An exposed β-strand poses a double problem: a binder must satisfy its polar backbone while accommodating the greasy and charged side chains beside it. The cysteine-rich CPXCG protein from Gammaproteobacteria presented such a site to a nanobody. Nothing was measured; all structures and effects on binding were computed.

Target sequence: MNEERLDTRPIHCPYCNMPFELLVDASQGSHETWEDCPYCCAPIQLRIIVSPYDGELEDVLVGRDDEVL

Starting nanobody, numbered sequentially rather than by an antibody scheme: EVQLVESGGGVVQPGGSLRLSCAASGFTFSLSFMYWYRQAAGIERELIASITPGGRTGYVDSVKGRFTISRDNSENTMYLQMNSLRAEDTGLYYCAKERPIINVSTGRVEPGNYWGQGTLVTVSS

Co-folded model of the target and the binder:
């Protein structure tokens, strides 16, 4: 059973440039997902990068829906 | 000490209007982003509107065109003008000063550490 590994990252919406925080569970490993901006509701592409060596969150890449991260 | 005090809630008929206020103290209000959330019974709090220090505003789709967020930096007060109210707008309304937190696993939006006690808005026929 994997333990939860919660971490917080500040980001800006790539559409409206408004700031918010992401709470990420690193125990899920590296993956891609989408969230709506809490301000403008535009779909934000997210790439979650977790270290394979210690399971910690390394980075969150943020882009518009038509960008390659 | 940071304090946020909401007021202006009440009972109103559908189609009516209310103006909410958020009196702020204990921080530099004029340099802060400010936010309105609401919570209906049995559901999680939702972000509904935001305003930058300079007055740029953002709204979720469900309130766009009906609600207007504004601020008066000289009075350390934020406002929410609510027009064309609907039964689904019923709930507790909170102001917050910290940026929203999205839980990536659930998609839920939380207000951070500083938010007020809320003011109740009831829209009933």
């Amino acid at each position: 059973m994997n333990e939860e590994r919660l971490d917080t990252r500040p980001i800006h919406c790539p559409y409206c440039n408004m700031p918010f925080e992401l709470l990420v569970d690193a125990s899920q490993g590296s993956h891609e997902t989408w969230e709506d901006c809490p301000y403008c509701c535009a779909p934000i592409q997210l790439r979650i990068i977790v270290s394979p060596y210690d399971g910690e969150l390394e980075d969150v890449l943020v882009g518009r829906d038509d960008e390659v991260l | 000490e940071v304090q946020l005090v909401e007021s202006g809630g009440g009972v109103v008929q559908p189609g009516g209007s209310l103006r909410l206020s958020c009196a702020a103290s204990g921080f530099t209000f004029s340099l802060s982003f400010m936010y309105w959330y609401r919570q209906a019974a049995g559901i999680e709090r939702e972000l509904i509107a935001s305003i930058t220090p300079g007055g740029r505003t953002g709204y979720v789709d469900s309130v766009k065109g009906r609600f207007t967020i504004s601020r008066d930096n000289s009075e350390n007060t934020m406002y929410l003008q609510m027009n064309s109210l609907r039964a689904e707008d019923t709930g507790l309304y909170y102001c917050a000063k910290e940026r929203p937190i999205i839980n990536v696993s659930t998609g839920r939006v939380e207000p951070g550490n500083y938010w007020g006690q809320g003011t109740l808005v009831t829209v009933s026929s």

The binder's CDR3 loop lay along the strand, with P100, I102 and V104 making backbone hydrogen bonds to target E21 and L23. Their side chains met target F20, L22 and E35, and P38 and Y39 in a neighbouring loop. This design served as the first lead.

The R99→Y/V104→L/G107→N candidate was predicted to associate with the target far less readily than the lead. Binder R99 had rested against target P19, F20 and E21, and V104 against target L22, while G107 grazed target E35. The variant could not be placed reliably, so its new contacts were unknown, and it was set aside.

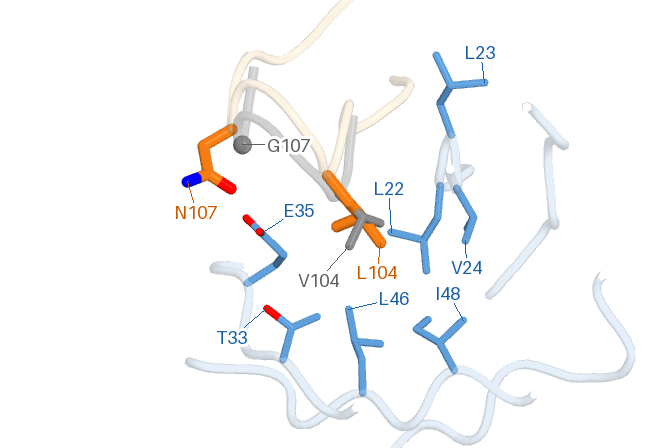
V104→L and G107→N near target L22, L23 and E35, with old side chains gray, new ones orange and target residues blue. The close-ups each come from a single predicted structure, whose polar contacts are dashed; the text counts only contacts that most of the models share.

With F33→Y/P100→V/I102→V, the binder was expected to bind more readily, and it became the current lead. Binder Y33 kept target M18 and exchanged P19 for Y39. Binder V100 retained target F20, P38 and the backbone bond to E21 but lost Y39, while V102 preserved the isoleucine's contacts.

The pose also shifted. Binder L31 reached target P19, I101 reached target L23, and E98 hydrogen-bonded to target Y39, while binder Y35, L47 and S50 lost their packing against the target loop. Removing proline may have let CDR3 pair more comfortably with the strand, although that change was not tested alone.

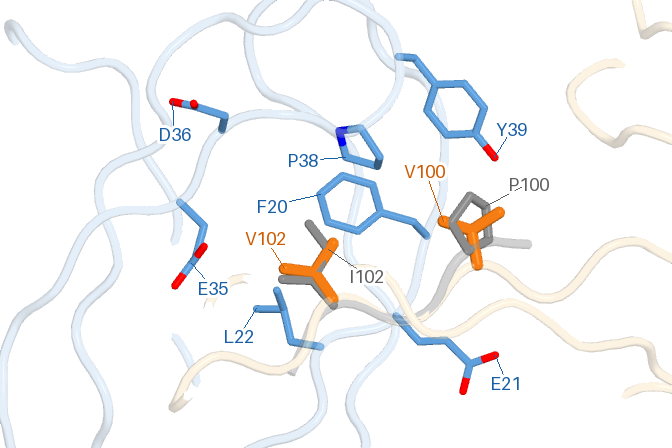
I102→V and P100→V beside target F20, E21, P38 and Y39.

The model suggested that V100→W/I101→H/V109→W left affinity far lower. Binder V100 had sat against target F20 and P38, I101 lay across target E21 and L23, and V109 brushed target P38. No dependable complex emerged, perhaps because two tryptophans crowded the same target proline.

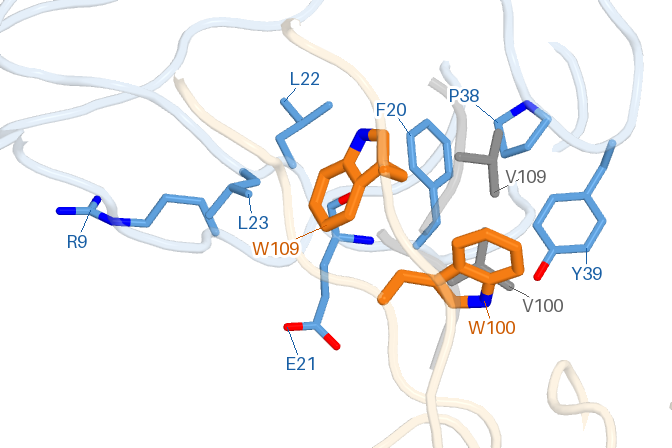
V100→W and V109→W laid onto the earlier pose, near target F20, P38 and Y39.

Bearing R99→K/V102→Y/G107→K, the binder was predicted to bind far less strongly. In the current lead, R99 formed a salt bridge with target E21, V102 met target F20, E35 and P38, and G107 lay just within reach of target E35. The new arrangement was uncertain. Lysine's shorter reach at 99 or the added bulk at 102 and 107 could have been responsible.

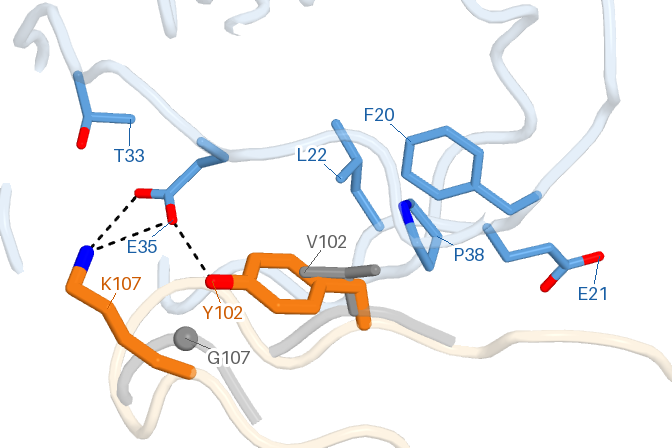
V102→Y and G107→K near target F20, E35 and P38.

The likely effect of V100→R/V102→L/V104→K was much weaker modelled binding. These valines had bonded to the target backbone while covering its F20, L22 and P38. The candidate had no convincing placement. Putting charges on that nonpolar surface was a plausible cost, and the leucine's own effect could not be separated.

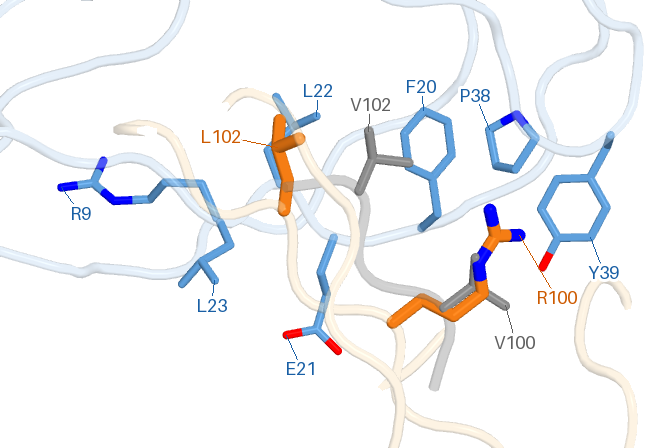
V100→R and V102→L overlaid on the earlier pose, beside target F20, L22 and P38.

In mutant V102→P/N103→D/E110→L, predicted binding was greatly diminished. Binder V102 had hydrogen-bonded to target E21 and L23, and binder N103 and, faintly, E110 touched that same leucine. The new contacts were unresolved, but proline has no amide hydrogen to donate and probably interrupted the strand pairing.

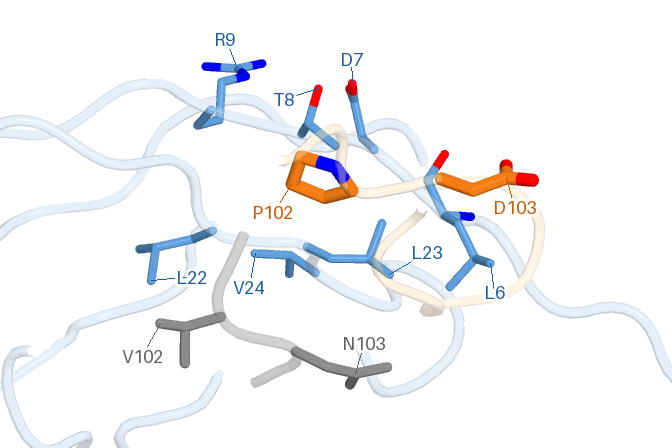
V102→P and N103→D laid onto the earlier pose, near target T8, L22 and L23.

The V102→I candidate was computed to associate about as readily as the current lead, which was retained. Isoleucine met the same target residues, F20, E35 and P38, and kept the backbone bonds. This suggested that the earlier gain had come from the changes at binder positions 33 or 100, or both.

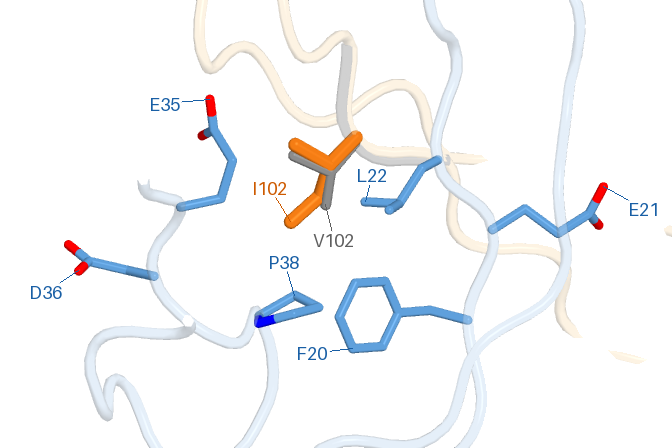
V102→I among target F20, E35 and P38.

With E98→D alone, the binder was expected to bind far less readily. Binder E98 had hydrogen-bonded to target Y39, and the variant gave no trustworthy pose. Aspartate keeps the charge but is one methylene shorter, so the reach of the carboxylate appeared to matter.

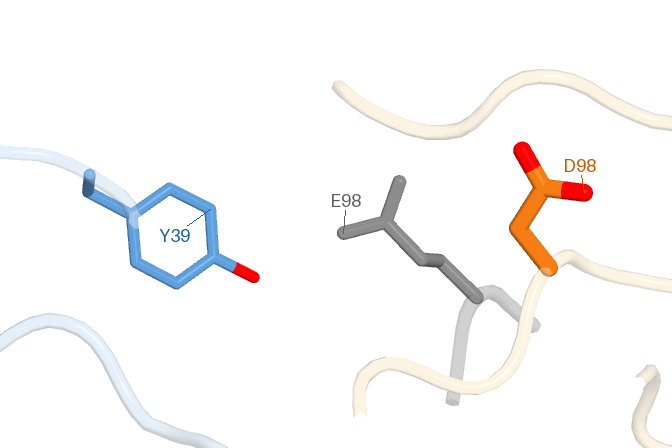
E98→D beside target Y39.

According to the model, R99→L left affinity much lower than before. Arginine had both lain against target E21 and paired with its charge. Leucine can supply only nonpolar contact, so the missing salt bridge was a reasonable explanation, though the new complex was too uncertain to inspect.

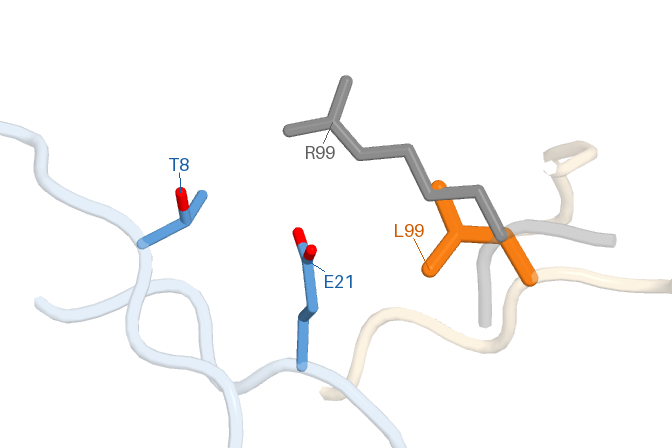
R99→L near target T8 and E21.

Carrying Y33→L/R99→S/V100→I, the binder was predicted to hold the target far less strongly. Binder Y33 had contacted target M18 and Y39, and V100 had contacted target F20 and P38. No replacement contacts could be assigned. Serine could not reproduce the salt bridge to target E21, which may have been enough to explain the loss.

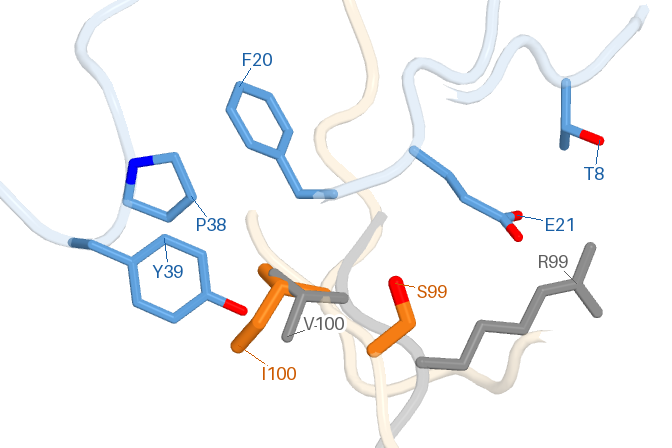
V100→I and R99→S near target F20, E21 and P38.

The expected effect of I101→V/N103→S/G107→E was much weaker binding. Binder I101 and N103 had both leaned on target L23, with I101 also meeting target E21. The variant's position was undetermined. Shorter side chains may have uncovered the target leucine, or the new glutamate may have repelled target E35, which the glycine had skimmed.

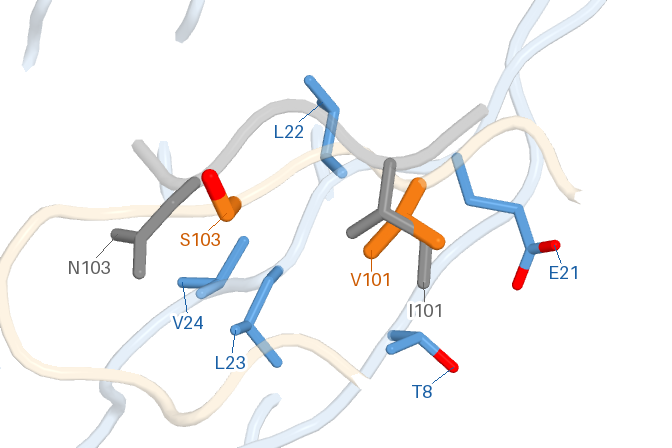
N103→S and I101→V superimposed on the earlier pose, beside target E21 and L23.

For mutant V102→Y/G107→L/Y114→P, computed binding fell sharply. Proline removed the side chain through which binder Y114 had likely made its hydrogen bond to target E21. The other changes added bulk where the lead approached target F20, E35 and P38. Without a credible pose, crowding could not be distinguished from the lost bond or a distorted loop.

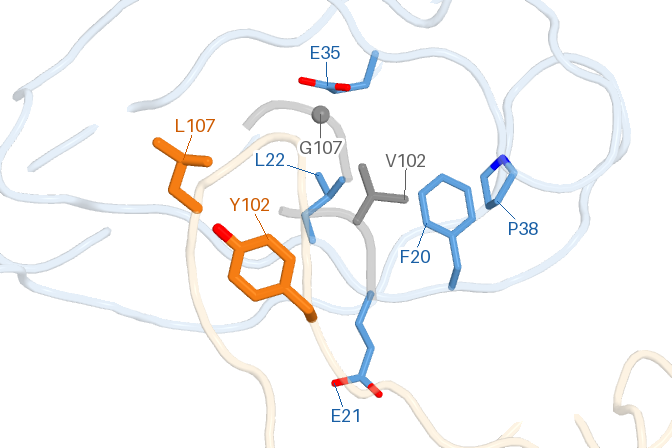
V102→Y and G107→L laid onto the earlier pose, near target F20, E35 and P38.

The L31→I/V104→Q/E110→T candidate was predicted to associate far less readily. Binder L31 had touched target P19, V104 had covered target L22, and E110 had only grazed target L23. The binding geometry was unclear, but a polar glutamine plausibly made a poor partner for the target's L22.

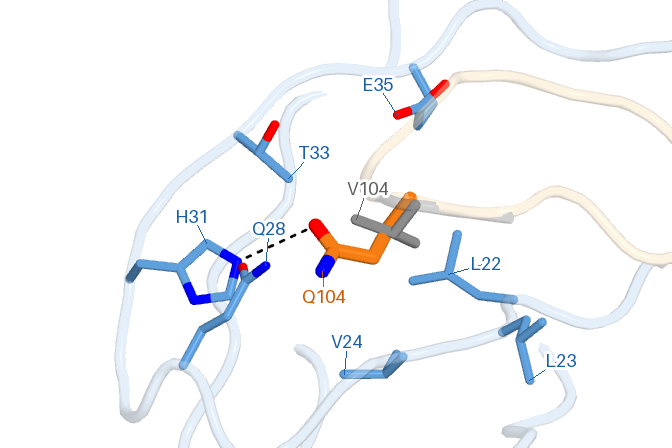
V104→Q beside target L22, L23 and V24.

Given R99→V/V102→I/N103→Y, the binder was expected to engage the target much less readily. It could not be docked with any certainty. Since V102→I alone had been neutral, suspicion fell on losing the salt bridge to target E21, or on putting a large ring where binder N103 had met target L23.

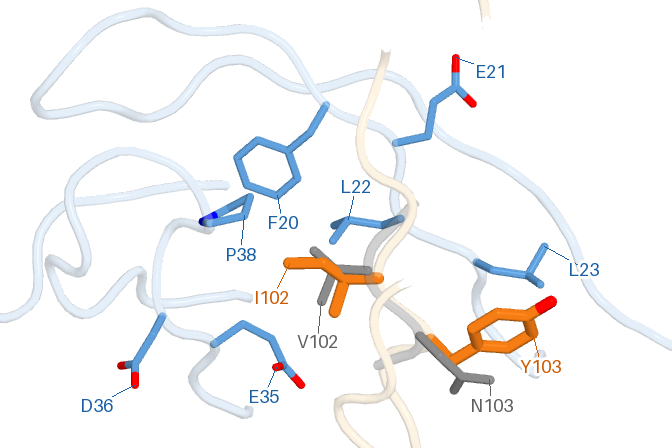
V102→I and N103→Y near target F20, L23 and E35.

The model indicated that M34→L/V102→I/N113→L left affinity higher, and this candidate became the current lead. Binder I102 kept the valine's backbone bonds and its contacts with target F20, E35 and P38. Positions 34 and 113 made no consistent target contact before or after, so the contacts did not explain the gain. One or both leucines may have helped indirectly by supporting the binder's loops.

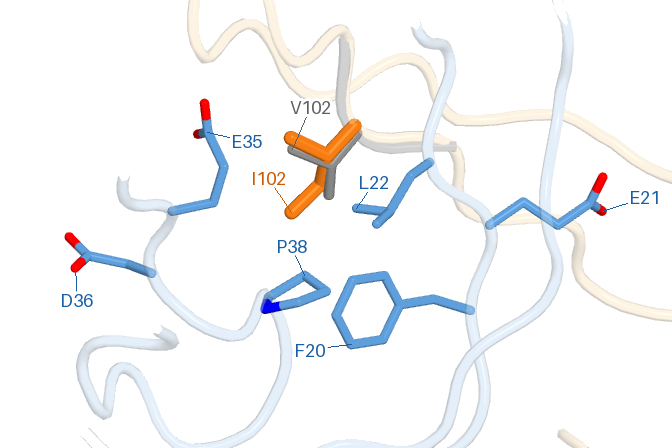
V102→I beside target F20, L22, E35 and P38.

Bearing R99→K/I102→L/V104→W, the binder was computed to bind far less strongly. The lead's R99 had paired with target E21, I102 had met target F20, E35 and P38, and V104 had nestled against target L22 and L46. No reliable arrangement was found. Lysine may have imitated arginine poorly, or tryptophan may have been too large.

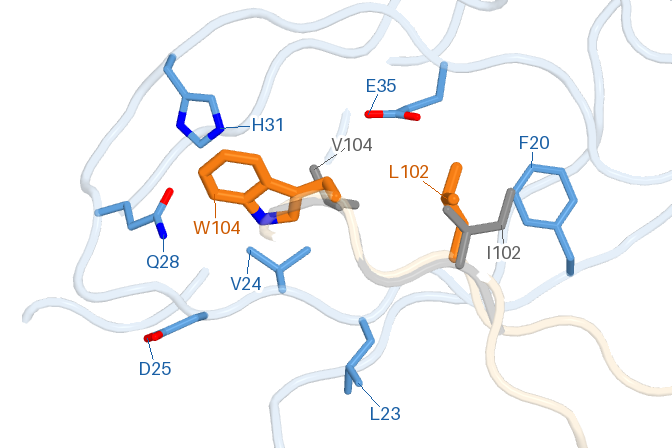
I102→L and V104→W near target F20, L23 and E35.

The predicted effect of I102→L alone was stronger binding, making it the current lead. Leucine kept the backbone bonds and target F20 and E35, but traded target P38 for L22. Binder V109 now rested on target P38, and V100 reached target Y39. Moving the side-chain branch outward apparently fitted this surface better. It also implied that the earlier candidates containing L102 had suffered from their accompanying changes.

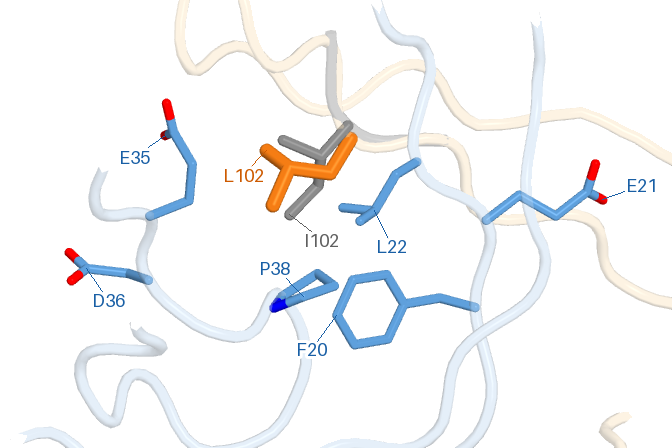
I102→L among target F20, L22, E35 and P38.

This candidate was the best overall, carrying F33→Y/M34→L/P100→V/I102→L/N113→L. Its predicted binding was far better than the starting design's, with moderate confidence in the modelled interface.

Final sequence: EVQLVESGGGVVQPGGSLRLSCAASGFTFSLSYLYWYRQAAGIERELIASITPGGRTGYVDSVKGRFTISRDNSENTMYLQMNSLRAEDTGLYYCAKERVILNVSTGRVEPGLYWGQGTLVTVSS

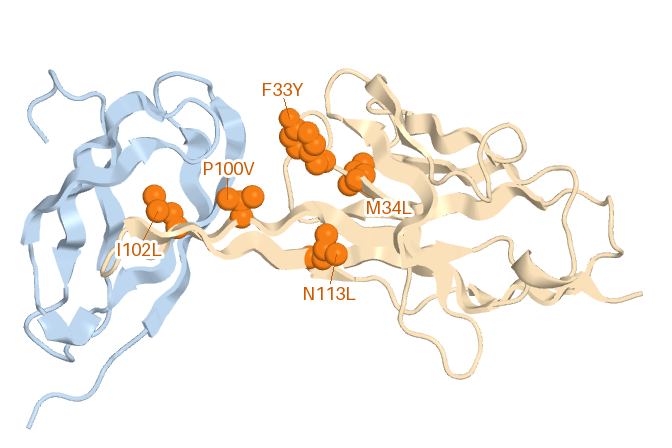
The whole final complex, with the target pale blue, the binder pale orange and side chains that differ from the start as orange spheres.

The predictions favored a CDR3 whose backbone paired with target E21 and L23, and whose modest aliphatic side chains, V100, L102 and V104, covered the patch around target F20, L22 and P38. Polar anchors flanked this core: binder E98 reached target Y39 where aspartate did not suffice, and binder R99 paired with target E21, every candidate lacking it faring far worse. Binder L31, Y33, I101, N103, V109 and Y114 supplied surrounding contacts whose individual worth was not isolated.

The predictions argued most directly against shortening binder E98 or making R99 nonpolar. More tentatively, because these changes came in groups, they disfavored charged, polar or large aromatic side chains at binder positions 100, 102 and 104, proline within the paired strand, and replacement of binder G107.